User: The only cysteine of the target, a DUF892 family protein from Burkholderiaceae, lies in a largely helical site facing an 86-residue minibinder.

Target: MGVDAIALLRTAYENLFFAAALVKRPSVIARLAGEDTNQRIKQAEAMLKDAQILAALTDADRERLQEFLRDTPAGNKSINAFEAAEIAEMTGVYQGAWRTFSLIAGHATLTTAGHAFSRNLLDLQFGPSFEHIEAAVGLARDCIQLGIEAVAPLFTVEQT

Starting binder: DDSLEYLRRLRRRFLRLMRRLRKKPLNWDDLPARLILRFLGNMLFSLILAEELLDSYFRGDGDGHHSDDDSDDDREFLREFDRARQ

Predicted structure:
Amino acid sequence: MGVDAIALLRTAYENLFFAAALVKRPSVIARLAGEDTNQRIKQAEAMLKDAQILAALTDADRERLQEFLRDTPAGNKSINAFEAAEIAEMTGVYQGAWRTFSLIAGHATLTTAGHAFSRNLLDLQFGPSFEHIEAAVGLARDCIQLGIEAVAPLFTVEQT
Amino acid sequence: DDSLEYLRRLRRRFLRLMRRLRKKPLNWDDLPARLILRFLGNMLFSLILAEELLDSYFRGDGDGHHSDDDSDDDREFLREFDRARQ
Repeated sequence: MGVDAIALLRTAYENLFFAAALVKRPSVIARLAGEDTNQRIKQAEAMLKDAQILAALTDADRERLQEFLRDTPAGNKSINAFEAAEIAEMTGVYQGAWRTFSLIAGHATLTTAGHAFSRNLLDLQFGPSFEHIEAAVGLARDCIQLGIEAVAPLFTVEQT
Repeated sequence: DDSLEYLRRLRRRFLRLMRRLRKKPLNWDDLPARLILRFLGNMLFSLILAEELLDSYFRGDGDGHHSDDDSDDDREFLREFDRARQ
């Protein structure tokens, strides 16, 4: 069940783009408020599907996640991650991350656009190779570094 | 390896920035800053979970030795994140 590491990395990048878009253009806040809920739903679903994460949860945590999913309807209208990346001026990062997710998830024959919706992540139920692990660590590192850069303007904007 | 160690250092730096940002009043005020912090918290939460999966692959399946006062800070952050439903 290592497949969900890719889904968690994708979710992290989506949240990065939403945060960065809001920093760049605060007026989009009305379109983004519902997306926080959708991202929390995605995280809870990922936690409940991964045996390794489930084993680390207490029974109370597990019941709380299940209650959250039961009680929290999806369906808020919001912007998508690509649109957020456009607002944030990070479409190159979006495209680079998608290519890297595709390379980690499969071979060149399962290339680029197909991997976004592919079941290949489920087919990797074993652990990924060391090359995949190192690429995934690199994606995580880059995501954090971009997050640091995205908030930097907030520390300097006060001066107006 | 050194890659995971660097990732953990970078994550700690990011957590310090988020704590500073959370305490700083901003011109765009409460609501945009709160939502920015929620998305960054979501991002970090997903990365922490992903790192736990990746770390188990590096160590061949144990819980591993986290050396780890720093993981307690991450878990406290995650609990705070999880409480903020309504």

What kind of evidence is there about changing this binder?

Reply: Every structure and outcome here is a model's prediction, untested by experiment. Each variant is built on the best design so far and compared with it.

User: How would L31P with S67A change the interaction with the target?

Reply: It likely wouldn't change it. Proline, early in the binder's second helix, only grazes target I29, where leucine packs. Position 67, in a loop, has no lasting target contact either way.

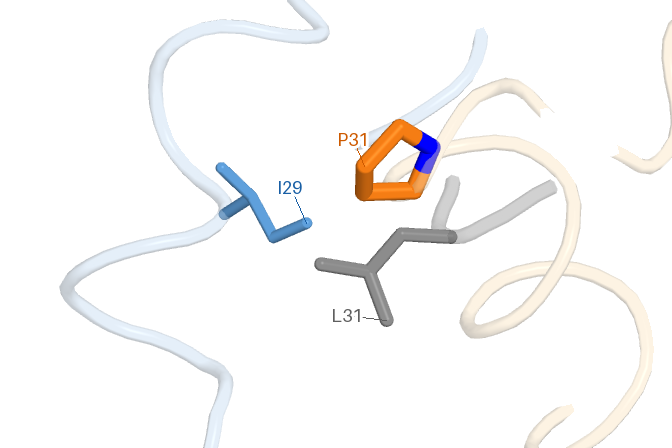
L31P beside target I29, with the old side chain gray, the new one orange and target residues blue. Throughout, dashed lines are the polar contacts of just the one model drawn; the text follows the consensus of the predictions, so the two can differ.

User: Do L10F and F14Y, in the first helix, loosen the binder's hold?

Reply: Yes, the predicted hold is reduced. F10 keeps leucine's contacts with target R141 and I144, but Y14 loses target I148, and binder L4 and L7 also lose contacts. Extra bulk or a hydroxyl may suit this mostly nonpolar patch poorly.

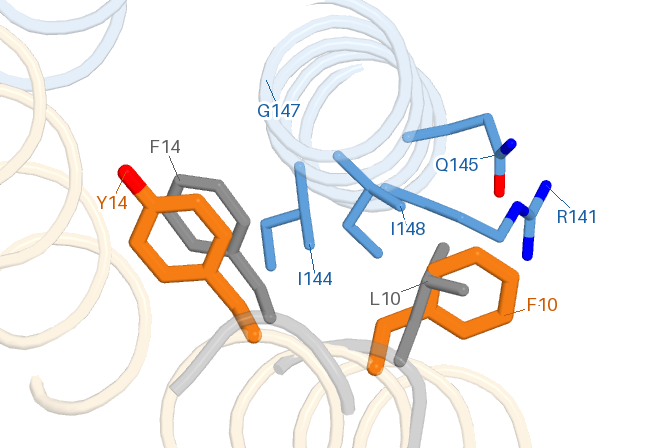
L10F and F14Y with target R141, I144, G147 and I148.

User: How does the variant with F39H and Y57F, both in the second helix, rank?

Reply: About level, by prediction. H39 loses target L32 but hydrogen-bonds to target N15, perhaps an even trade. F57, lacking a hydroxyl, gives up the bond to target G2's backbone and keeps only target I133.

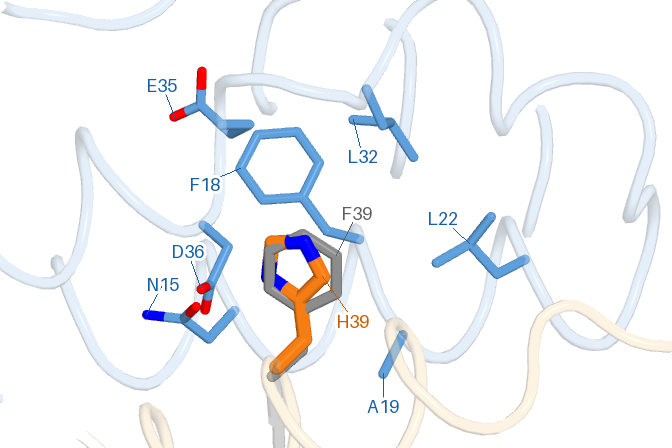
F39H among target N15, F18, A19, L32, E35 and D36.

User: Do R38W and F81D reduce affinity?

Reply: No, predicted affinity stays about the same. Replacing second-helix R38 removes a salt bridge to target D36, but also a like charge near target R40, so the effects may offset. Position 81, in the third helix, makes no steady target contact before or after.

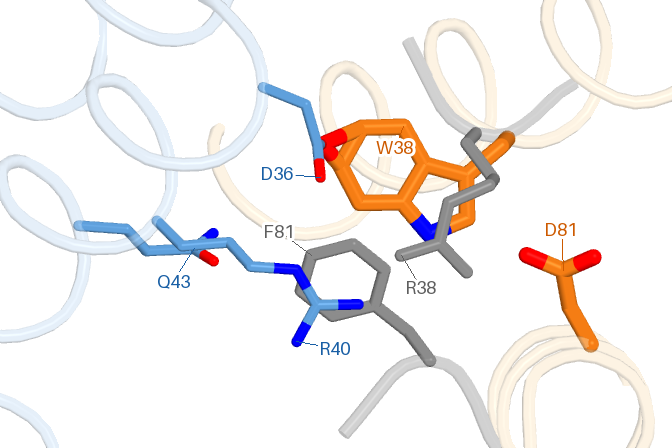
R38W and F81D with target D36, R40 and Q43.

User: What would L35R and F45I, in the second helix, do to the interaction?

Reply: Probably little. R35 keeps target L22 but loses L32, while I45 lacks phenylalanine's contact with target M47. Binder R38's salt bridge goes too, though new packing elsewhere may compensate.

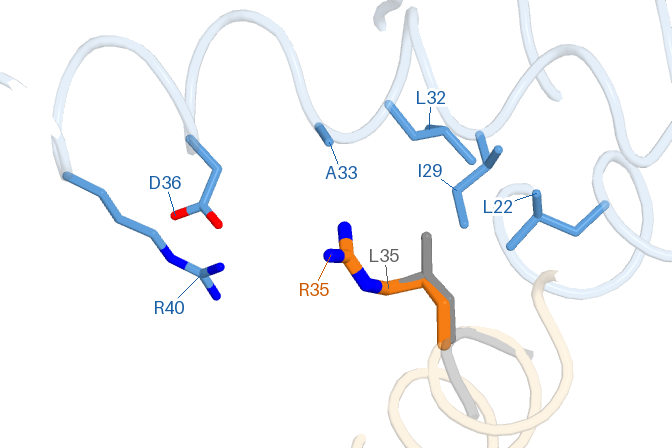
L35R near target L22, L32 and D36.

User: Do P32V and S46A, in the same helix, weaken the hold?

Reply: No, the modelled hold becomes firmer, and this is now the best design so far. V32 keeps target I29 and adds P26. A46 gives up serine's hydrogen bond to target Q43 and rests against target T11 and A12. Better nonpolar fit and alanine's preference for helices could both help, but neither change is tested alone.

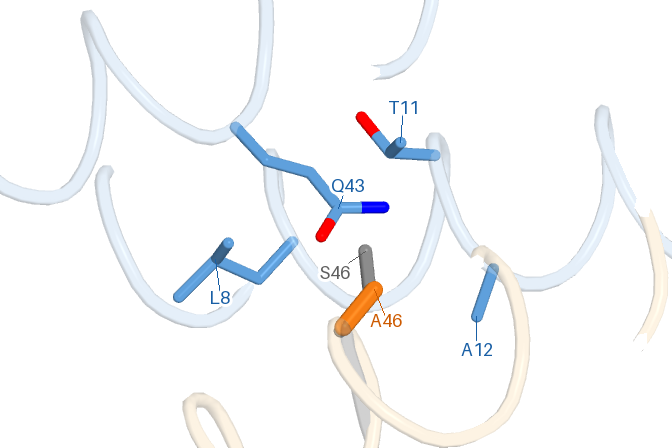
S46A with target L8, T11, A12 and Q43.

User: Where does Y6M with L53K rank?

Reply: Level with the best design so far, as computed. First-helix M6 loses tyrosine's packing on target R141. Late in the second helix, K53 trades some of leucine's packing for salt bridges to target D4 and D50 and a hydrogen bond to Q52, without apparent net gain for the pair.

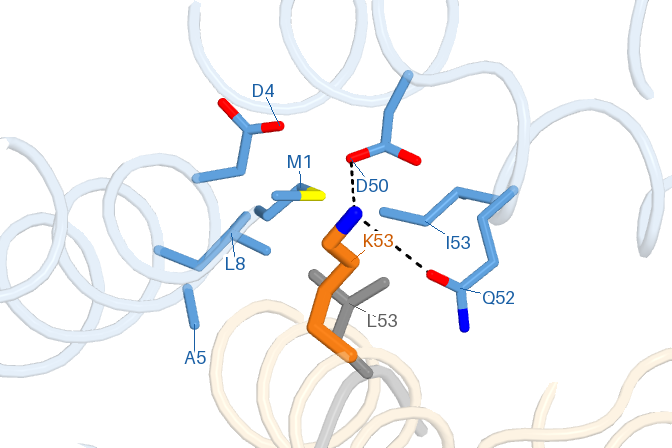
L53K with target D4, D50, Q52 and I53.

User: Do L17F and Y57E lower affinity?

Reply: Yes, they are expected to. First-helix F17 swaps target I148 for V151 while keeping F155. E57 bonds to the backbone of target M1 and G2 but leaves P128 and I133. Since the earlier F57 variant keeps I133 and ranks level, losing the ring may matter, though L17F could be responsible.

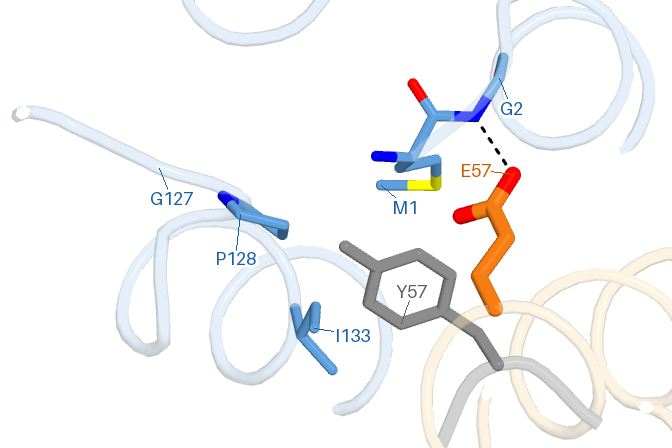
Y57E with target M1, G2, P128 and I133.

User: How would L40D with L47F affect the interaction?

Reply: It would weaken it greatly, according to the prediction, and the binder can no longer be placed reliably. In the best design so far, these second-helix leucines face nonpolar surface: L40 meets target A19, and L47 fits among target A12, A140, I144 and the cysteine, C143. Burying a charge, crowding that pocket, or both could explain the loss.

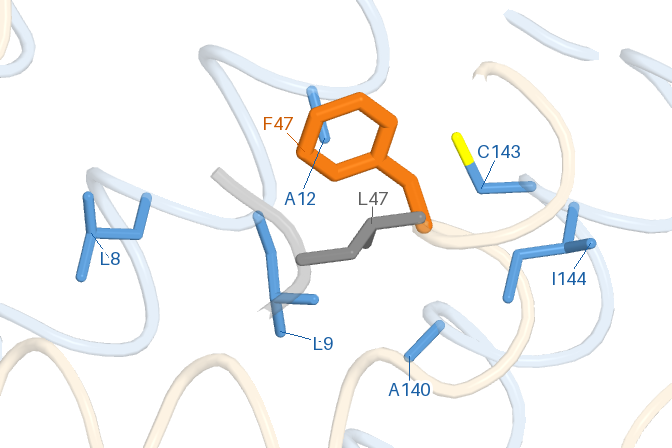
L47F laid onto the earlier design's pose, among target A12, A140, C143 and I144.

User: Do N42F and E52P, also in the second helix, reduce the hold?

Reply: Yes, the computed hold is weaker. N42 hydrogen-bonds to target N15, D36 and R40, which phenylalanine's ring cannot do, although it packs there. Position 52 only brushes target Q52 either way, but proline may distort the helix.

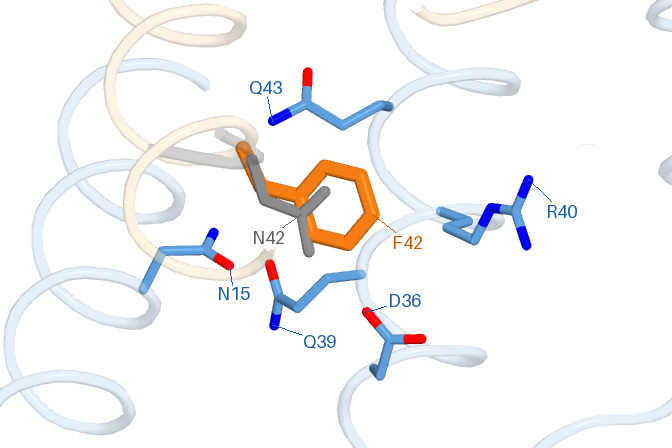
N42F with target N15, D36, Q39, R40 and Q43.

User: How does L31P rank when paired with F81V?

Reply: Below the best design so far, in the predictions. Before and after, position 31 just skims target I29, and position 81 target R40. Binder W28 loses target L154, but the contacts offer no clear explanation, especially as the earlier L31P variant ranks level.

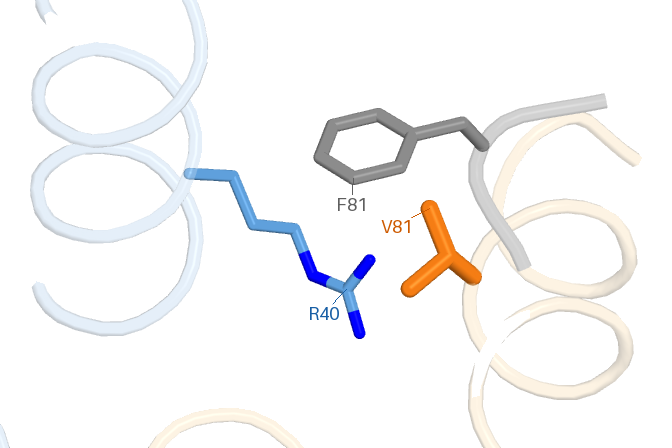
F81V near target R40, with the old binder laid onto the new pose.

User: Do W28V and F39V cost affinity?

Reply: No, modelled affinity is about unchanged. V28, in the loop before the second helix, keeps target L154 but loses V23. V39 retains target F18, A19 and D36 and adds N15, while losing L22, L32 and E35. Neither position seems to need a large ring.

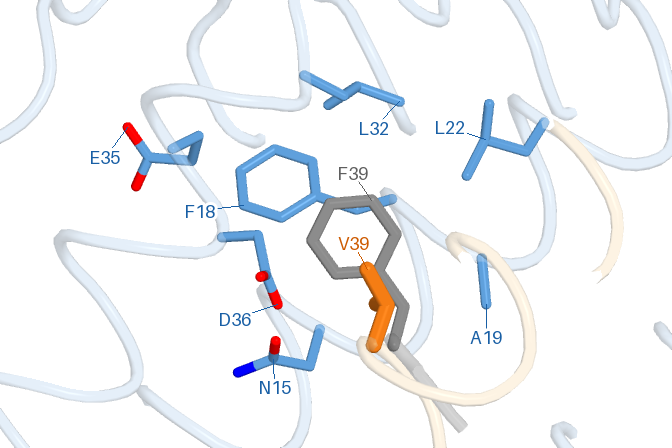
F39V among target N15, F18, A19, L22, L32 and D36.

User: How would L7I with L53E alter the interaction?

Reply: It is predicted to strengthen it, making this the best design so far. First-helix I7 keeps target R141 and exchanges A140 and I144 for V137. E53 hydrogen-bonds to the backbone of target G2 and A5, and binder Y57 gains target M1. Glutamate may cap the start of the target's first helix, offsetting repulsion from target D50, though L7I may contribute too.

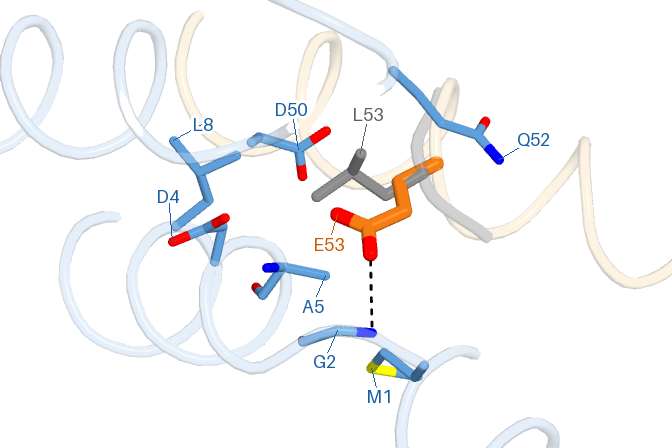
L53E with target M1, G2, D4, A5 and D50.

User: Do I36R and A84L loosen the hold?

Reply: Yes, the expected hold is looser. Second-helix R36 keeps target L22 and V23 and adds L154, but brings a charge into hydrophobic surroundings. That seems the likelier cause, since third-helix position 84 has no stable target contact with either side chain.

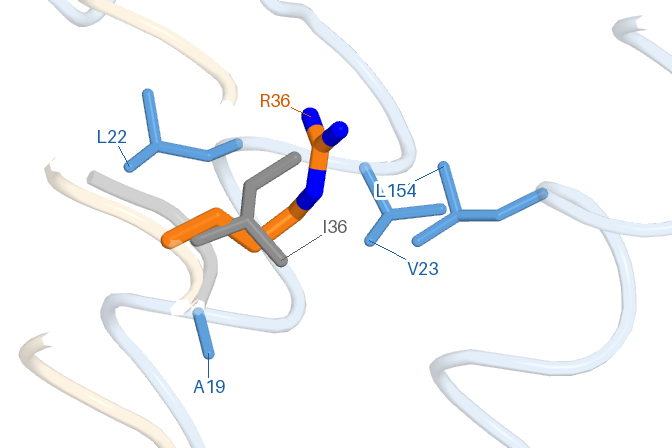
I36R with target A19, L22, V23 and L154.

User: How should K24R with A50F be ranked?

Reply: Below the best design so far, as modelled. In the binder's loop, R24 bonds to the backbone of target L154, which lysine hardly reaches. Second-helix A50 packs only on target L9, whereas F50 also meets A5, L8, A136 and A140. Yet binder L4, L35 and R38 lose contacts, suggesting that the ring wedges the partners apart.

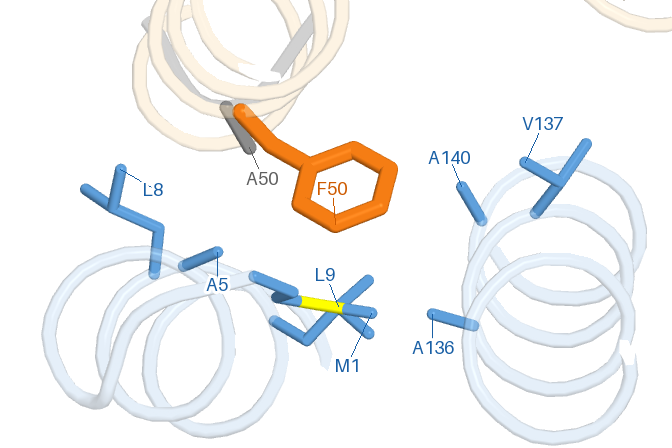
A50F among target A5, L8, L9, A136 and A140.

User: Which design is best overall?

Reply: The one carrying P32V, S46A, L7I and L53E, which is predicted to bind better than the start.

Final binder: DDSLEYIRRLRRRFLRLMRRLRKKPLNWDDLVARLILRFLGNMLFALILAEEELDSYFRGDGDGHHSDDDSDDDREFLREFDRARQ

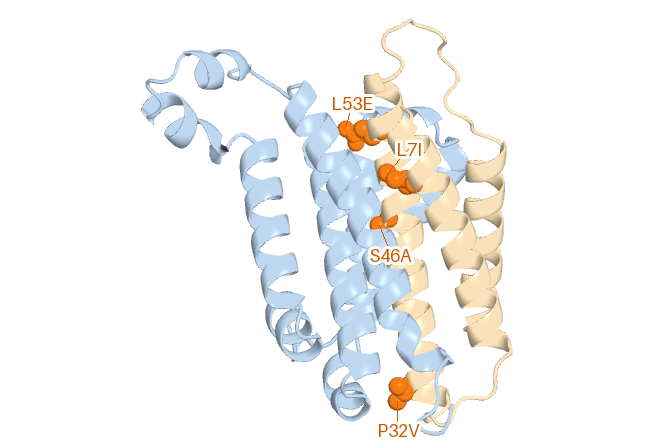
The final complex, with the target pale blue, the binder pale orange and side chains differing from the start as orange spheres.

User: What does this target want from a binder?

Reply: The predictions favor a nonpolar second-helix face, with binder I36, L40, M43 and L47 covering the surface from target L22 and V23 to A12 and C143, and small residues at 46 and 50. Binder F14, L17 and L21 add hydrophobic packing from target I144 to F155.

They also favor polar N42 beside target N15 and D36, an aromatic ring at 57, valine at 32 together with alanine at 46, and isoleucine at 7 together with glutamate at 53. Binder positions 28, 35, 38, 39 and 45 appear tolerant.

Because the changes come in pairs, the cautions are inferences: avoid charge at 36 or 40, extra bulk at 10, 14, 17, 47 or 50, a nonpolar ring at 42, and proline at 52.